Interviewer: What is the target, and where does the antibody meet it?

Designer: It is subunit G of tungsten-containing formylmethanofuran dehydrogenase 2, from Euryarchaeota. The site is largely helical, mixing hydrophobic side chains with accessible backbone. Every structure and outcome here is computed, not measured.

Interviewer: The target sequence is: MVKIVIHEERCHGCGNCVIACPVNACNSPNVWGGKGPEDGEDVVIKVVNGTVSVINEDLCEACMTCELACPVDAIEIKT

The starting antibody Fv is: VH: QVQLQESGPGLVKPSQTLSLTCSFSGFSSSSRYYAIGWIRQPSGKGLEWLAYIFGNGNTYYNPSLKSRLTISKDTSKNQVSLKITSVTAADTAVYFCARRYYRALGYWGQGTLVTVSS VL: DIQMTQSTSSLSASVGDRVTITCRASQRIDYFLAWYQQKPGKAVKLLIYYIRILHSGVPSRFSGSGSGTDYTLTISSLQQEDFATYFCQQSLELPPTFGQGTKLEIK

A model of the two together, with the target as the first chain:
């Protein structure tokens, strides 16, 4: 029962949360290497059109690393 | 209570294969989201990352050593192994295993010294 | 590869002093910077990750700061147990790389 909330008005698309997500890193060699994921990879979150978007909420296990990585509090994990 | 313990041969002759084992507890090697890595430190020198293995089996290697390294896991024993082929004196170091956490190395073993000598 | 440089290899200070250890990256690493403490014969300890966030159990006298390429670890009031070698590490790009270390010696 994880809900990922994106405050799009705060997000500037820095990608910290995408890179910090361990599920993303596990499933995407690019994310492990510090880059954005490829299309079609099983990632939780991804930068789309300059802001972060939720791709596969069901993969999120509420570790909160993305919240800690965001400098502008644009992402929130609700359990 | 994440704990990691390295074991290795102590002494290896040049050109042989160095084999290391990391035994761990407090988390499962089958977790998809965490990784075990190997880092080495030659005497009086800096730390060098060697490899990671994720719970799903994905592996990543330091490009400078990639052709000589193999990392693998044994999920039934909570163990991760590293092999380094064709060793030379330059491979003499203390070898650490560590668990990746928040893109950092959150938990380390105490290290095991491996000396490469004739 | 991203080089991490700790220009000071050794520092001497007294108990109670404020100590600053610096680290410079060869290119922007943004956010993914960690600090470690190493004592002889002991496991390496993670102190700080994401530039400034203290790892569990790390005393509040430790703090981290920096941005872009320049980063610092600060110990606000040095204690006897803080005698150790301190390393920075970038974890943005493969391979993750470490600074060469700064040995903190207590006068």

Numbering runs sequentially along each chain. We begin with heavy R100E and light Y31I. Heavy Arg100 rests on target Trp32, and light Tyr31 on target Asn16 and Ala69. What happens?

Designer: The pair is predicted to improve binding and becomes the parent, the design on which further substitutions are made. Light Ile31 keeps both contacts, so a ring seems unnecessary there. Heavy Glu100 has no lasting contact, while heavy Arg103 trades its hydrogen bond to target Trp32 for packing. Neither substitution can take sole credit.

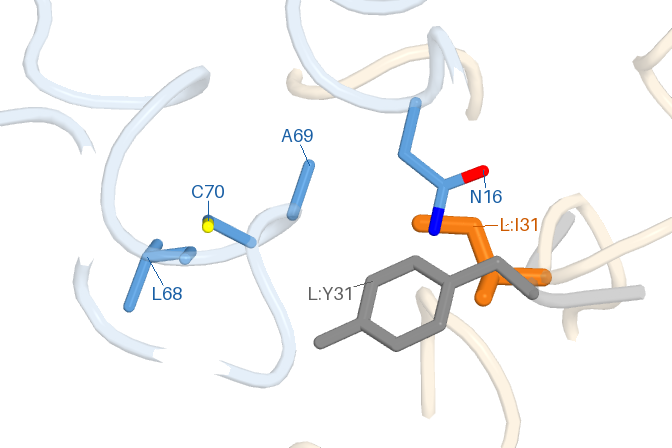
Light Y31I near target Asn16 and Ala69, with the old side chain gray, the new one orange and target residues blue. Throughout, dashed lines are the polar contacts of just the one model drawn; the discussion ignores those that don't recur across predictions.

Interviewer: What about heavy S31T with light E93D? The serine hydrogen-bonds to target Glu61, and the glutamate lies against target Gly33.

Designer: Predicted binding is about unchanged, so the parent stays. Both replacements only graze those partners, suggesting that neither contact is decisive.

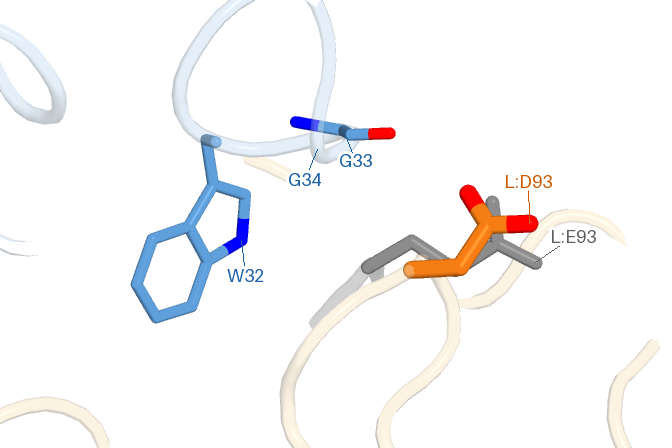
Light E93D beside target Trp32, Gly33 and Gly34.

Interviewer: Next come heavy Y102I, light F32N and light L94I. The tyrosine touches target Thr65 and Leu68, the phenylalanine target Asn16, Ile19 and Ala20, and the leucine target Trp32.

Designer: The modelled interaction gets weaker, and none is kept. Heavy Ile102 retains only target Thr65, and light Asn32 just brushes Ile19. Light Ile94 meets target Trp32 and Gly33 but loses a backbone hydrogen bond. Reduced hydrophobic coverage may be the cost.

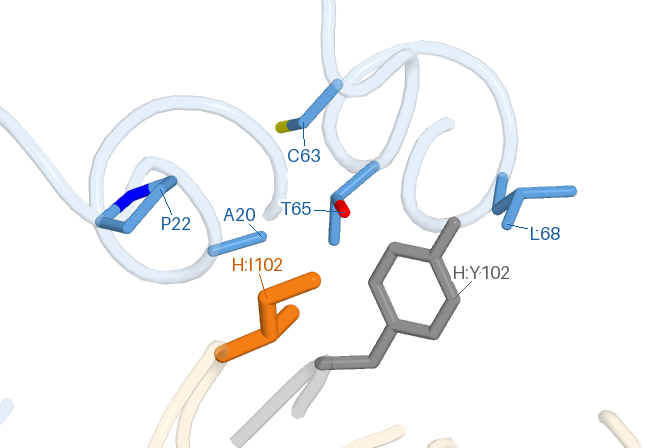
Heavy Y102I near target Thr65 and Leu68.

Interviewer: Suppose that tyrosine and phenylalanine change through heavy Y102N and light F32L, alongside heavy R103K. The arginine bonds to the target's Ile19 backbone and touches Ile19 and Trp32.

Designer: This is predicted to be advantageous, and all three enter the parent. Heavy Asn102 touches target Pro22 and hydrogen-bonds to Thr65, which loses its bond to light Tyr50. Heavy Lys103 bonds to the target backbone at Ile19 and Val31, and light Leu32 holds Ile19. A short amide plausibly suits the threonine hydroxyl while leucine preserves hydrophobic contact, though their effects aren't separated.

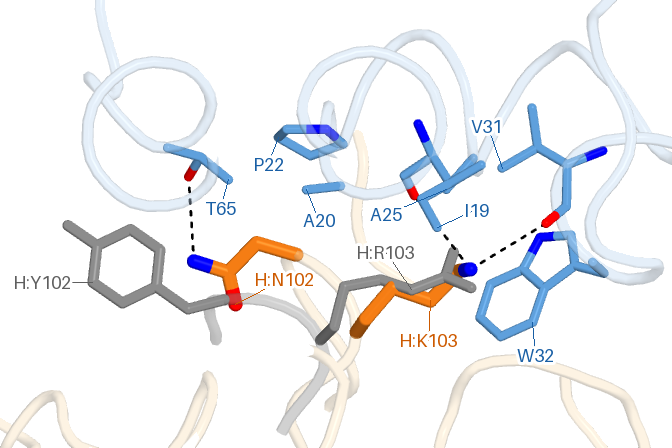
Heavy R103K and Y102N among target Ile19, Pro22, Val31 and Thr65.

Interviewer: How does heavy S31T fare with light Y50S? Heavy Ser31 bonds to target Glu61, and light Tyr50 covers target Thr65, Leu68 and Ala69.

Designer: The pair is predicted to impair binding greatly and is dropped. Heavy Thr31 skims target Glu61, and light Ser50 makes no stable contact. Since S31T is tolerated in its earlier pairing, the likelier cause is uncovering that largely hydrophobic patch.

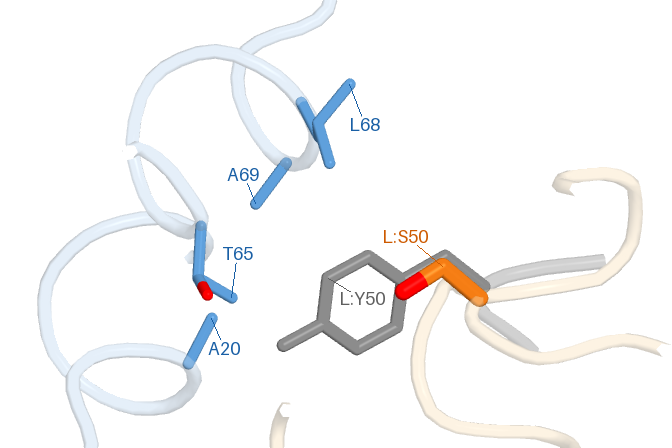
Light Y50S facing target Thr65, Leu68 and Ala69.

Interviewer: And light Y50M over the same patch, with heavy K103R? The lysine bonds to the target backbone at Ile19 and Val31 and leans on Trp32.

Designer: The modelled interaction gets stronger, making this the parent. Light Met50 keeps all three contacts. Heavy Arg103 bonds to target Ile19 and lies against Ala20, Ala25 and Trp32, while heavy Tyr60 regains bonds to the target backbone at Ala25 and Cys26. Methionine's flexibility, arginine's broader reach or both may help.

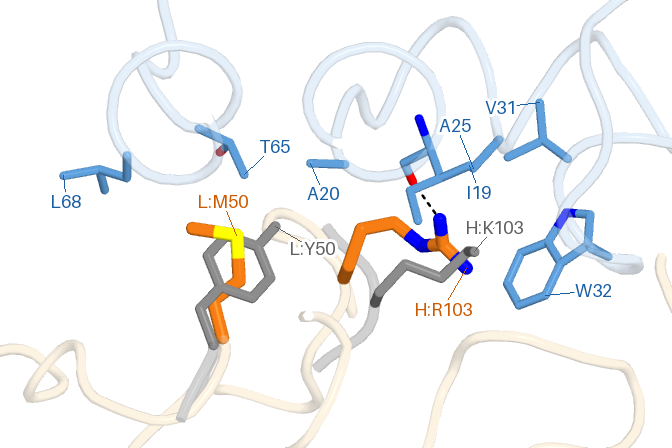
Heavy K103R and light Y50M with target Ile19, Trp32, Thr65 and Leu68.

Interviewer: Now take heavy N58R, light L32F and light R52S. The asparagine hydrogen-bonds to target Cys26 and Asn27, the leucine touches target Ile19, and light Arg52 has no regular target partner.

Designer: They are predicted to be tolerated, without gain, so the parent stands. Heavy Arg58 keeps the bond to target Cys26 and reaches Pro29 but loses Asn27. Light Phe32 adds target Asn16 and Ala20, and light Ser52 stays clear. Gains and losses may cancel.

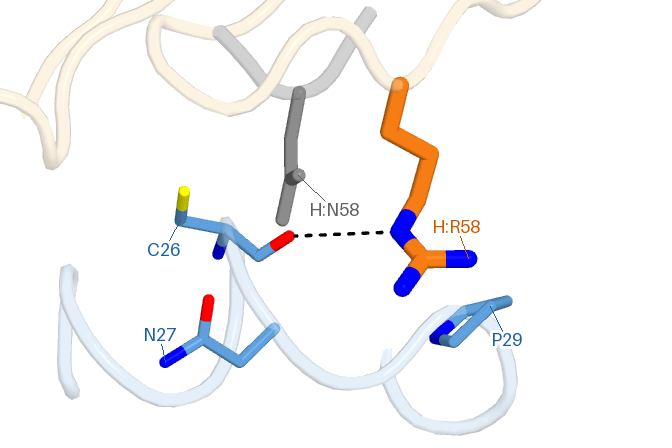
Heavy N58R beside target Cys26, Asn27 and Pro29.

Interviewer: What of heavy Y34N, light D30S and light M50Y? Heavy Tyr34 has no firm contact, the aspartate grazes target Asn16, and the methionine covers target Thr65, Leu68 and Ala69.

Designer: The set is predicted to be damaging and is left behind. The first two positions remain peripheral. Light Tyr50 bonds to target Thr65 and loses Ala69, while heavy Asn102 loses its own bond to that threonine. The two may compete in this variant.

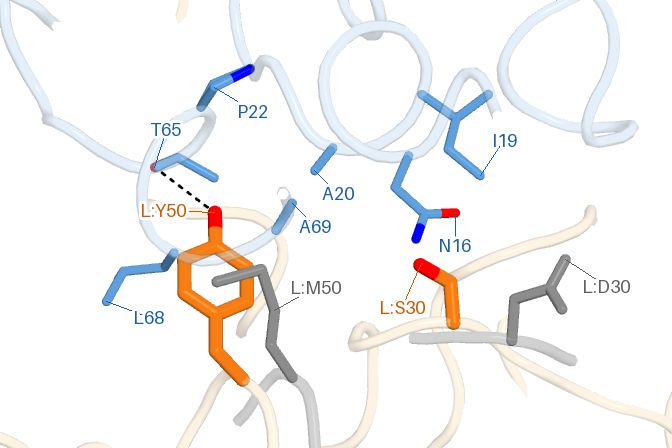
Light M50Y and D30S near target Asn16, Thr65 and Leu68.

Interviewer: What if light M50Y, on that patch, comes with heavy A104S, where alanine has no persistent contact?

Designer: Predicted binding weakens, and the parent remains. Heavy Ser104 adds no contact. Light Tyr50 covers the patch and bonds to the target's Ala20 backbone, but heavy Arg103 leaves target Ala20 and Ala25. The ring may disturb its neighbours.

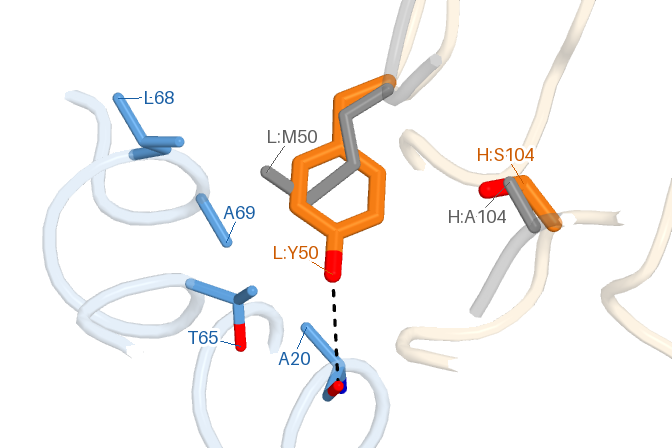
Light M50Y and heavy A104S with target Ala20, Thr65 and Leu68.

Interviewer: Another trial pairs heavy N58R and Y101A. The asparagine bonds to target Cys26 and Asn27; the tyrosine touches target Pro22 and Cys63 and bonds to Glu61.

Designer: That is predicted to impair binding, so neither is kept. Heavy Arg58 touches its partners without hydrogen bonds, and heavy Ala101 loses all lasting contact. Alanine is probably too short to replace either ring or hydroxyl.

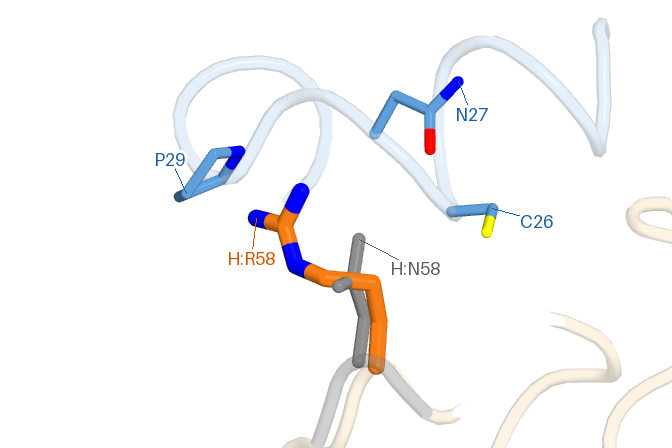
Heavy N58R near target Cys26 and Asn27.

Interviewer: How about heavy N102Y and light L32F? The asparagine bonds to target Thr65, and the leucine sits on target Ile19.

Designer: The modelled interaction gets much weaker, and the parent holds. Heavy Tyr102 touches target Thr65 and Leu68 and bonds to the Cys63 backbone. Light Phe32 adds target Ala20, while heavy Arg103 loses Ala20 and Ala25. Two rings may crowd the arginine, besides costing the threonine bond.

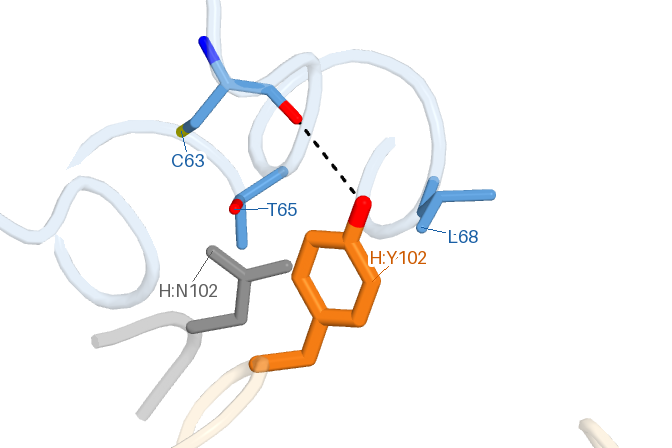
Heavy N102Y beside target Cys63, Thr65 and Leu68.

Interviewer: And heavy N58R with light M50Y, changing the partners of target Cys26 and Asn27 and of the Leu68 patch?

Designer: Together they are predicted to be damaging and aren't adopted. Light Tyr50 bonds to target Thr65 and exchanges Ala69 for Ala20, while heavy Arg58 makes only glancing contacts. The new bond apparently cannot offset the losses.

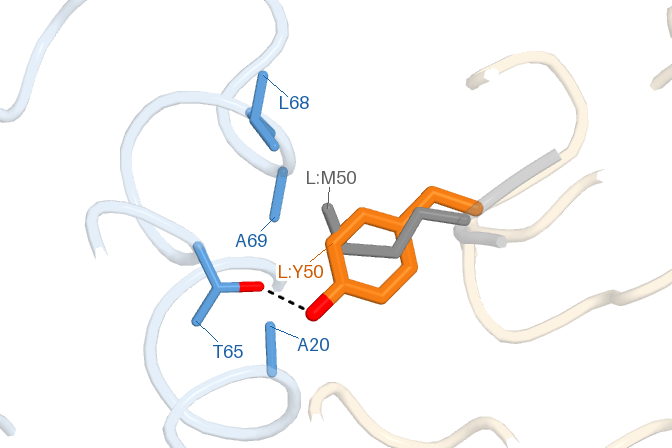
Light M50Y among target Ala20, Thr65, Leu68 and Ala69.

Interviewer: At those same sites, consider heavy N58V and light M50Y, plus light L32F beside target Ile19.

Designer: Predicted binding falls sharply, leaving the parent in place. Light Phe32 broadens its contacts and light Tyr50 bonds to target Thr65, but heavy Val58 scarcely reaches target Cys26. Valine's side chain cannot hydrogen-bond, and heavy Asn56 and Tyr60 also lose bonds, suggesting a disrupted polar network.

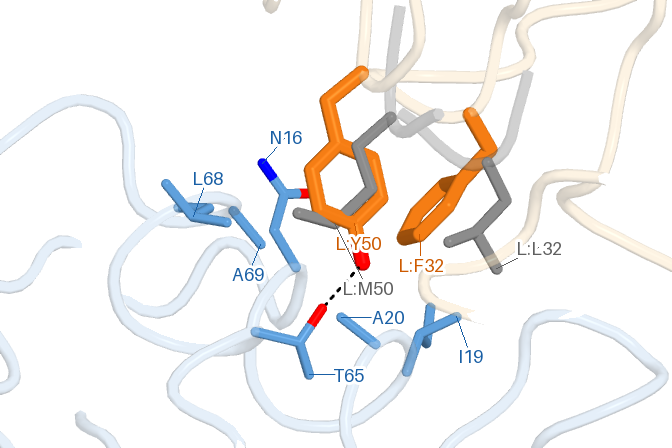
Light M50Y and L32F near target Ile19, Ala20, Thr65 and Leu68.

Interviewer: What do heavy Y34T, F54V and R103V do? The tyrosine has no settled contact, and the phenylalanine meets target Cys26 and Trp32. The arginine bonds to target Ile19 and touches Ala20, Ala25 and Trp32.

Designer: They are predicted to impair binding severely and are discarded. Heavy Thr34 stays clear, heavy Val54 keeps only target Cys26, and heavy Val103 only target Ala20. The valines seem too short to enclose the tryptophan, and the arginine's backbone bond is gone.

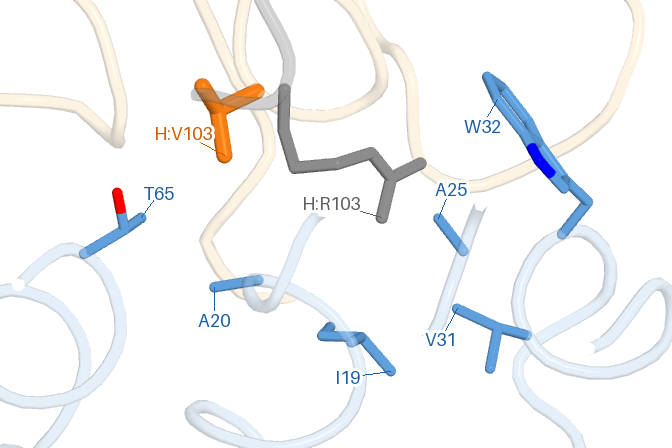
Heavy R103V among target Ile19, Ala20, Ala25 and Trp32.

Interviewer: Then heavy Y101A with light L32F? The tyrosine engages target Pro22, Glu61 and Cys63, and the leucine target Ile19.

Designer: The modelled interaction gets far weaker, so the parent stays. Heavy Ala101 loses those partners, while light Phe32 adds target Asn16 and Ala20. Both trials removing this tyrosine fare poorly, which suggests it matters, although neither isolates it.

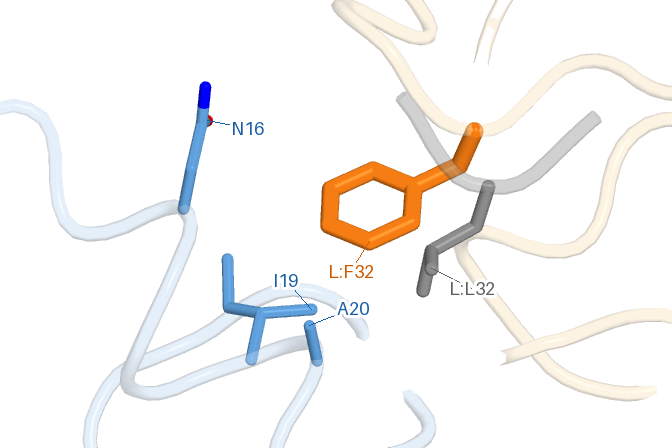
Light L32F facing target Asn16, Ile19 and Ala20.

Interviewer: What follows from heavy N102Y, light M50F and light L92Y? The old residues meet target Thr65, the Leu68 patch and Gly34, respectively.

Designer: The combination is predicted to be damaging and isn't retained. Light Phe50 adds target Ala20 and light Tyr92 adds target Gly33, but heavy Tyr102 touches target Thr65 without a hydrogen bond. That bond may be worth more than the extra packing.

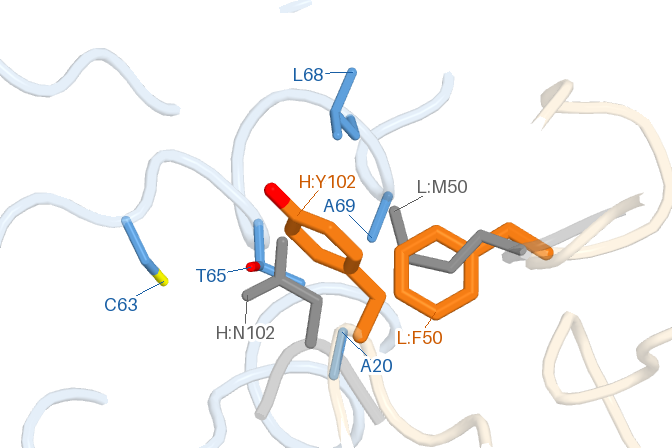
Light M50F and heavy N102Y near target Ala20, Thr65 and Leu68.

Interviewer: And heavy N102Y, light L32F and light E93S, where the parent contacts target Thr65, Ile19 and Gly33, respectively?

Designer: A large loss of binding is predicted, and none carries forward. Light Ser93 keeps its contact, heavy Tyr102 lacks the threonine bond, and light Phe32 reaches target Ala20 as heavy Arg103 leaves it. This echoes the possible crowding seen with those two rings.

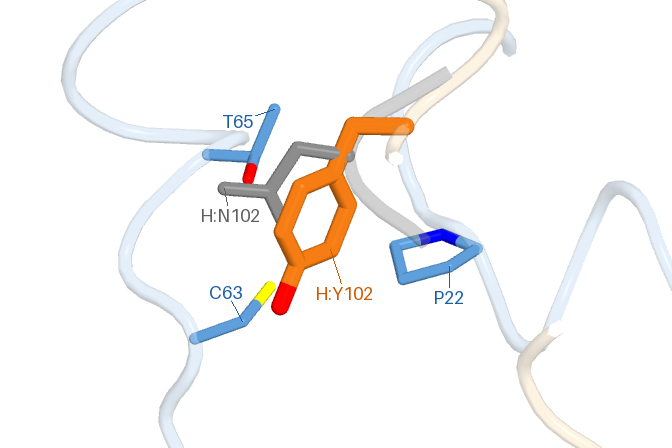
Heavy N102Y beside target Pro22, Cys63 and Thr65.

Interviewer: What about just light L32F and M50Y, at target Ile19 and the Leu68 patch?

Designer: They are predicted to impair binding, so the parent remains. Light Phe32 adds target Asn16 and Ala20, light Tyr50 loses target Thr65, and heavy Arg103 shifts its contacts, perhaps to accommodate the rings. The drop is larger when heavy N58V accompanies this pair, supporting a role for that asparagine.

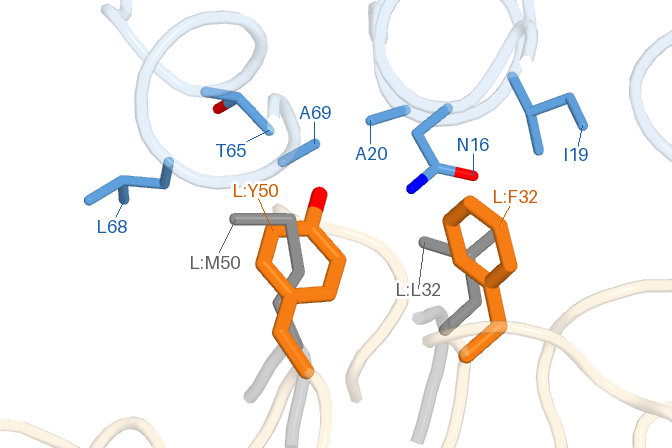
Light M50Y and L32F with target Asn16, Ile19, Leu68 and Ala69.

Interviewer: Which design comes out best overall?

Designer: The one carrying heavy R100E and Y102N with light Y31I, F32L and Y50M. It is predicted to bind far better than the start, with a confidently modelled interface. Its sequence is: VH: QVQLQESGPGLVKPSQTLSLTCSFSGFSSSSRYYAIGWIRQPSGKGLEWLAYIFGNGNTYYNPSLKSRLTISKDTSKNQVSLKITSVTAADTAVYFCAREYNRALGYWGQGTLVTVSS VL: DIQMTQSTSSLSASVGDRVTITCRASQRIDILLAWYQQKPGKAVKLLIYMIRILHSGVPSRFSGSGSGTDYTLTISSLQQEDFATYFCQQSLELPPTFGQGTKLEIK

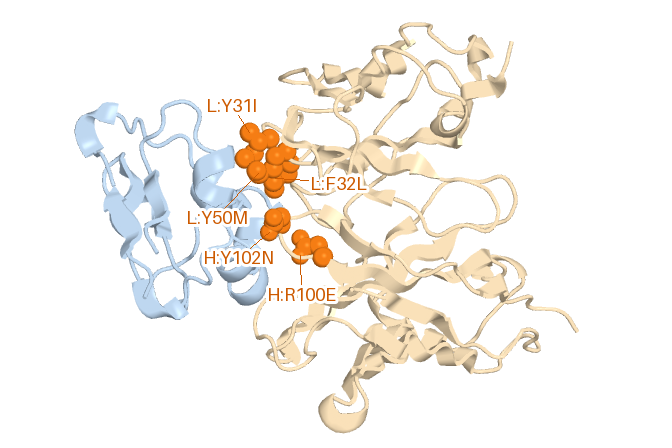
The final complex, with the target pale blue, the binder pale orange and side chains that differ from the start as orange spheres.

Interviewer: So what does this target want from a binder?

Designer: On the heavy chain, the predictions favor aromatics at 52, 54 and 60 around target Trp32, and Tyr101 spanning target Pro22, Glu61 and Cys63. They favor short amides for hydrogen bonding: heavy Asn58 at target Cys26 and Asn27, and heavy Asn102 at target Thr65. Heavy 103 appears to need a long, basic donor that reaches the target's Ile19 backbone.

On the light chain, they favor nonaromatic hydrophobic residues: Ile31 at target Asn16 and Ala69, Leu32 on target Ile19, and Met50 across target Thr65, Leu68 and Ala69. Because the substitutions come in groups, these preferences are inferences. The predictions argue against small side chains at light 50 or heavy 101 and 103, valine at heavy 58, and restoring rings at light 50 or heavy 102, especially heavy Tyr102 together with light Phe32.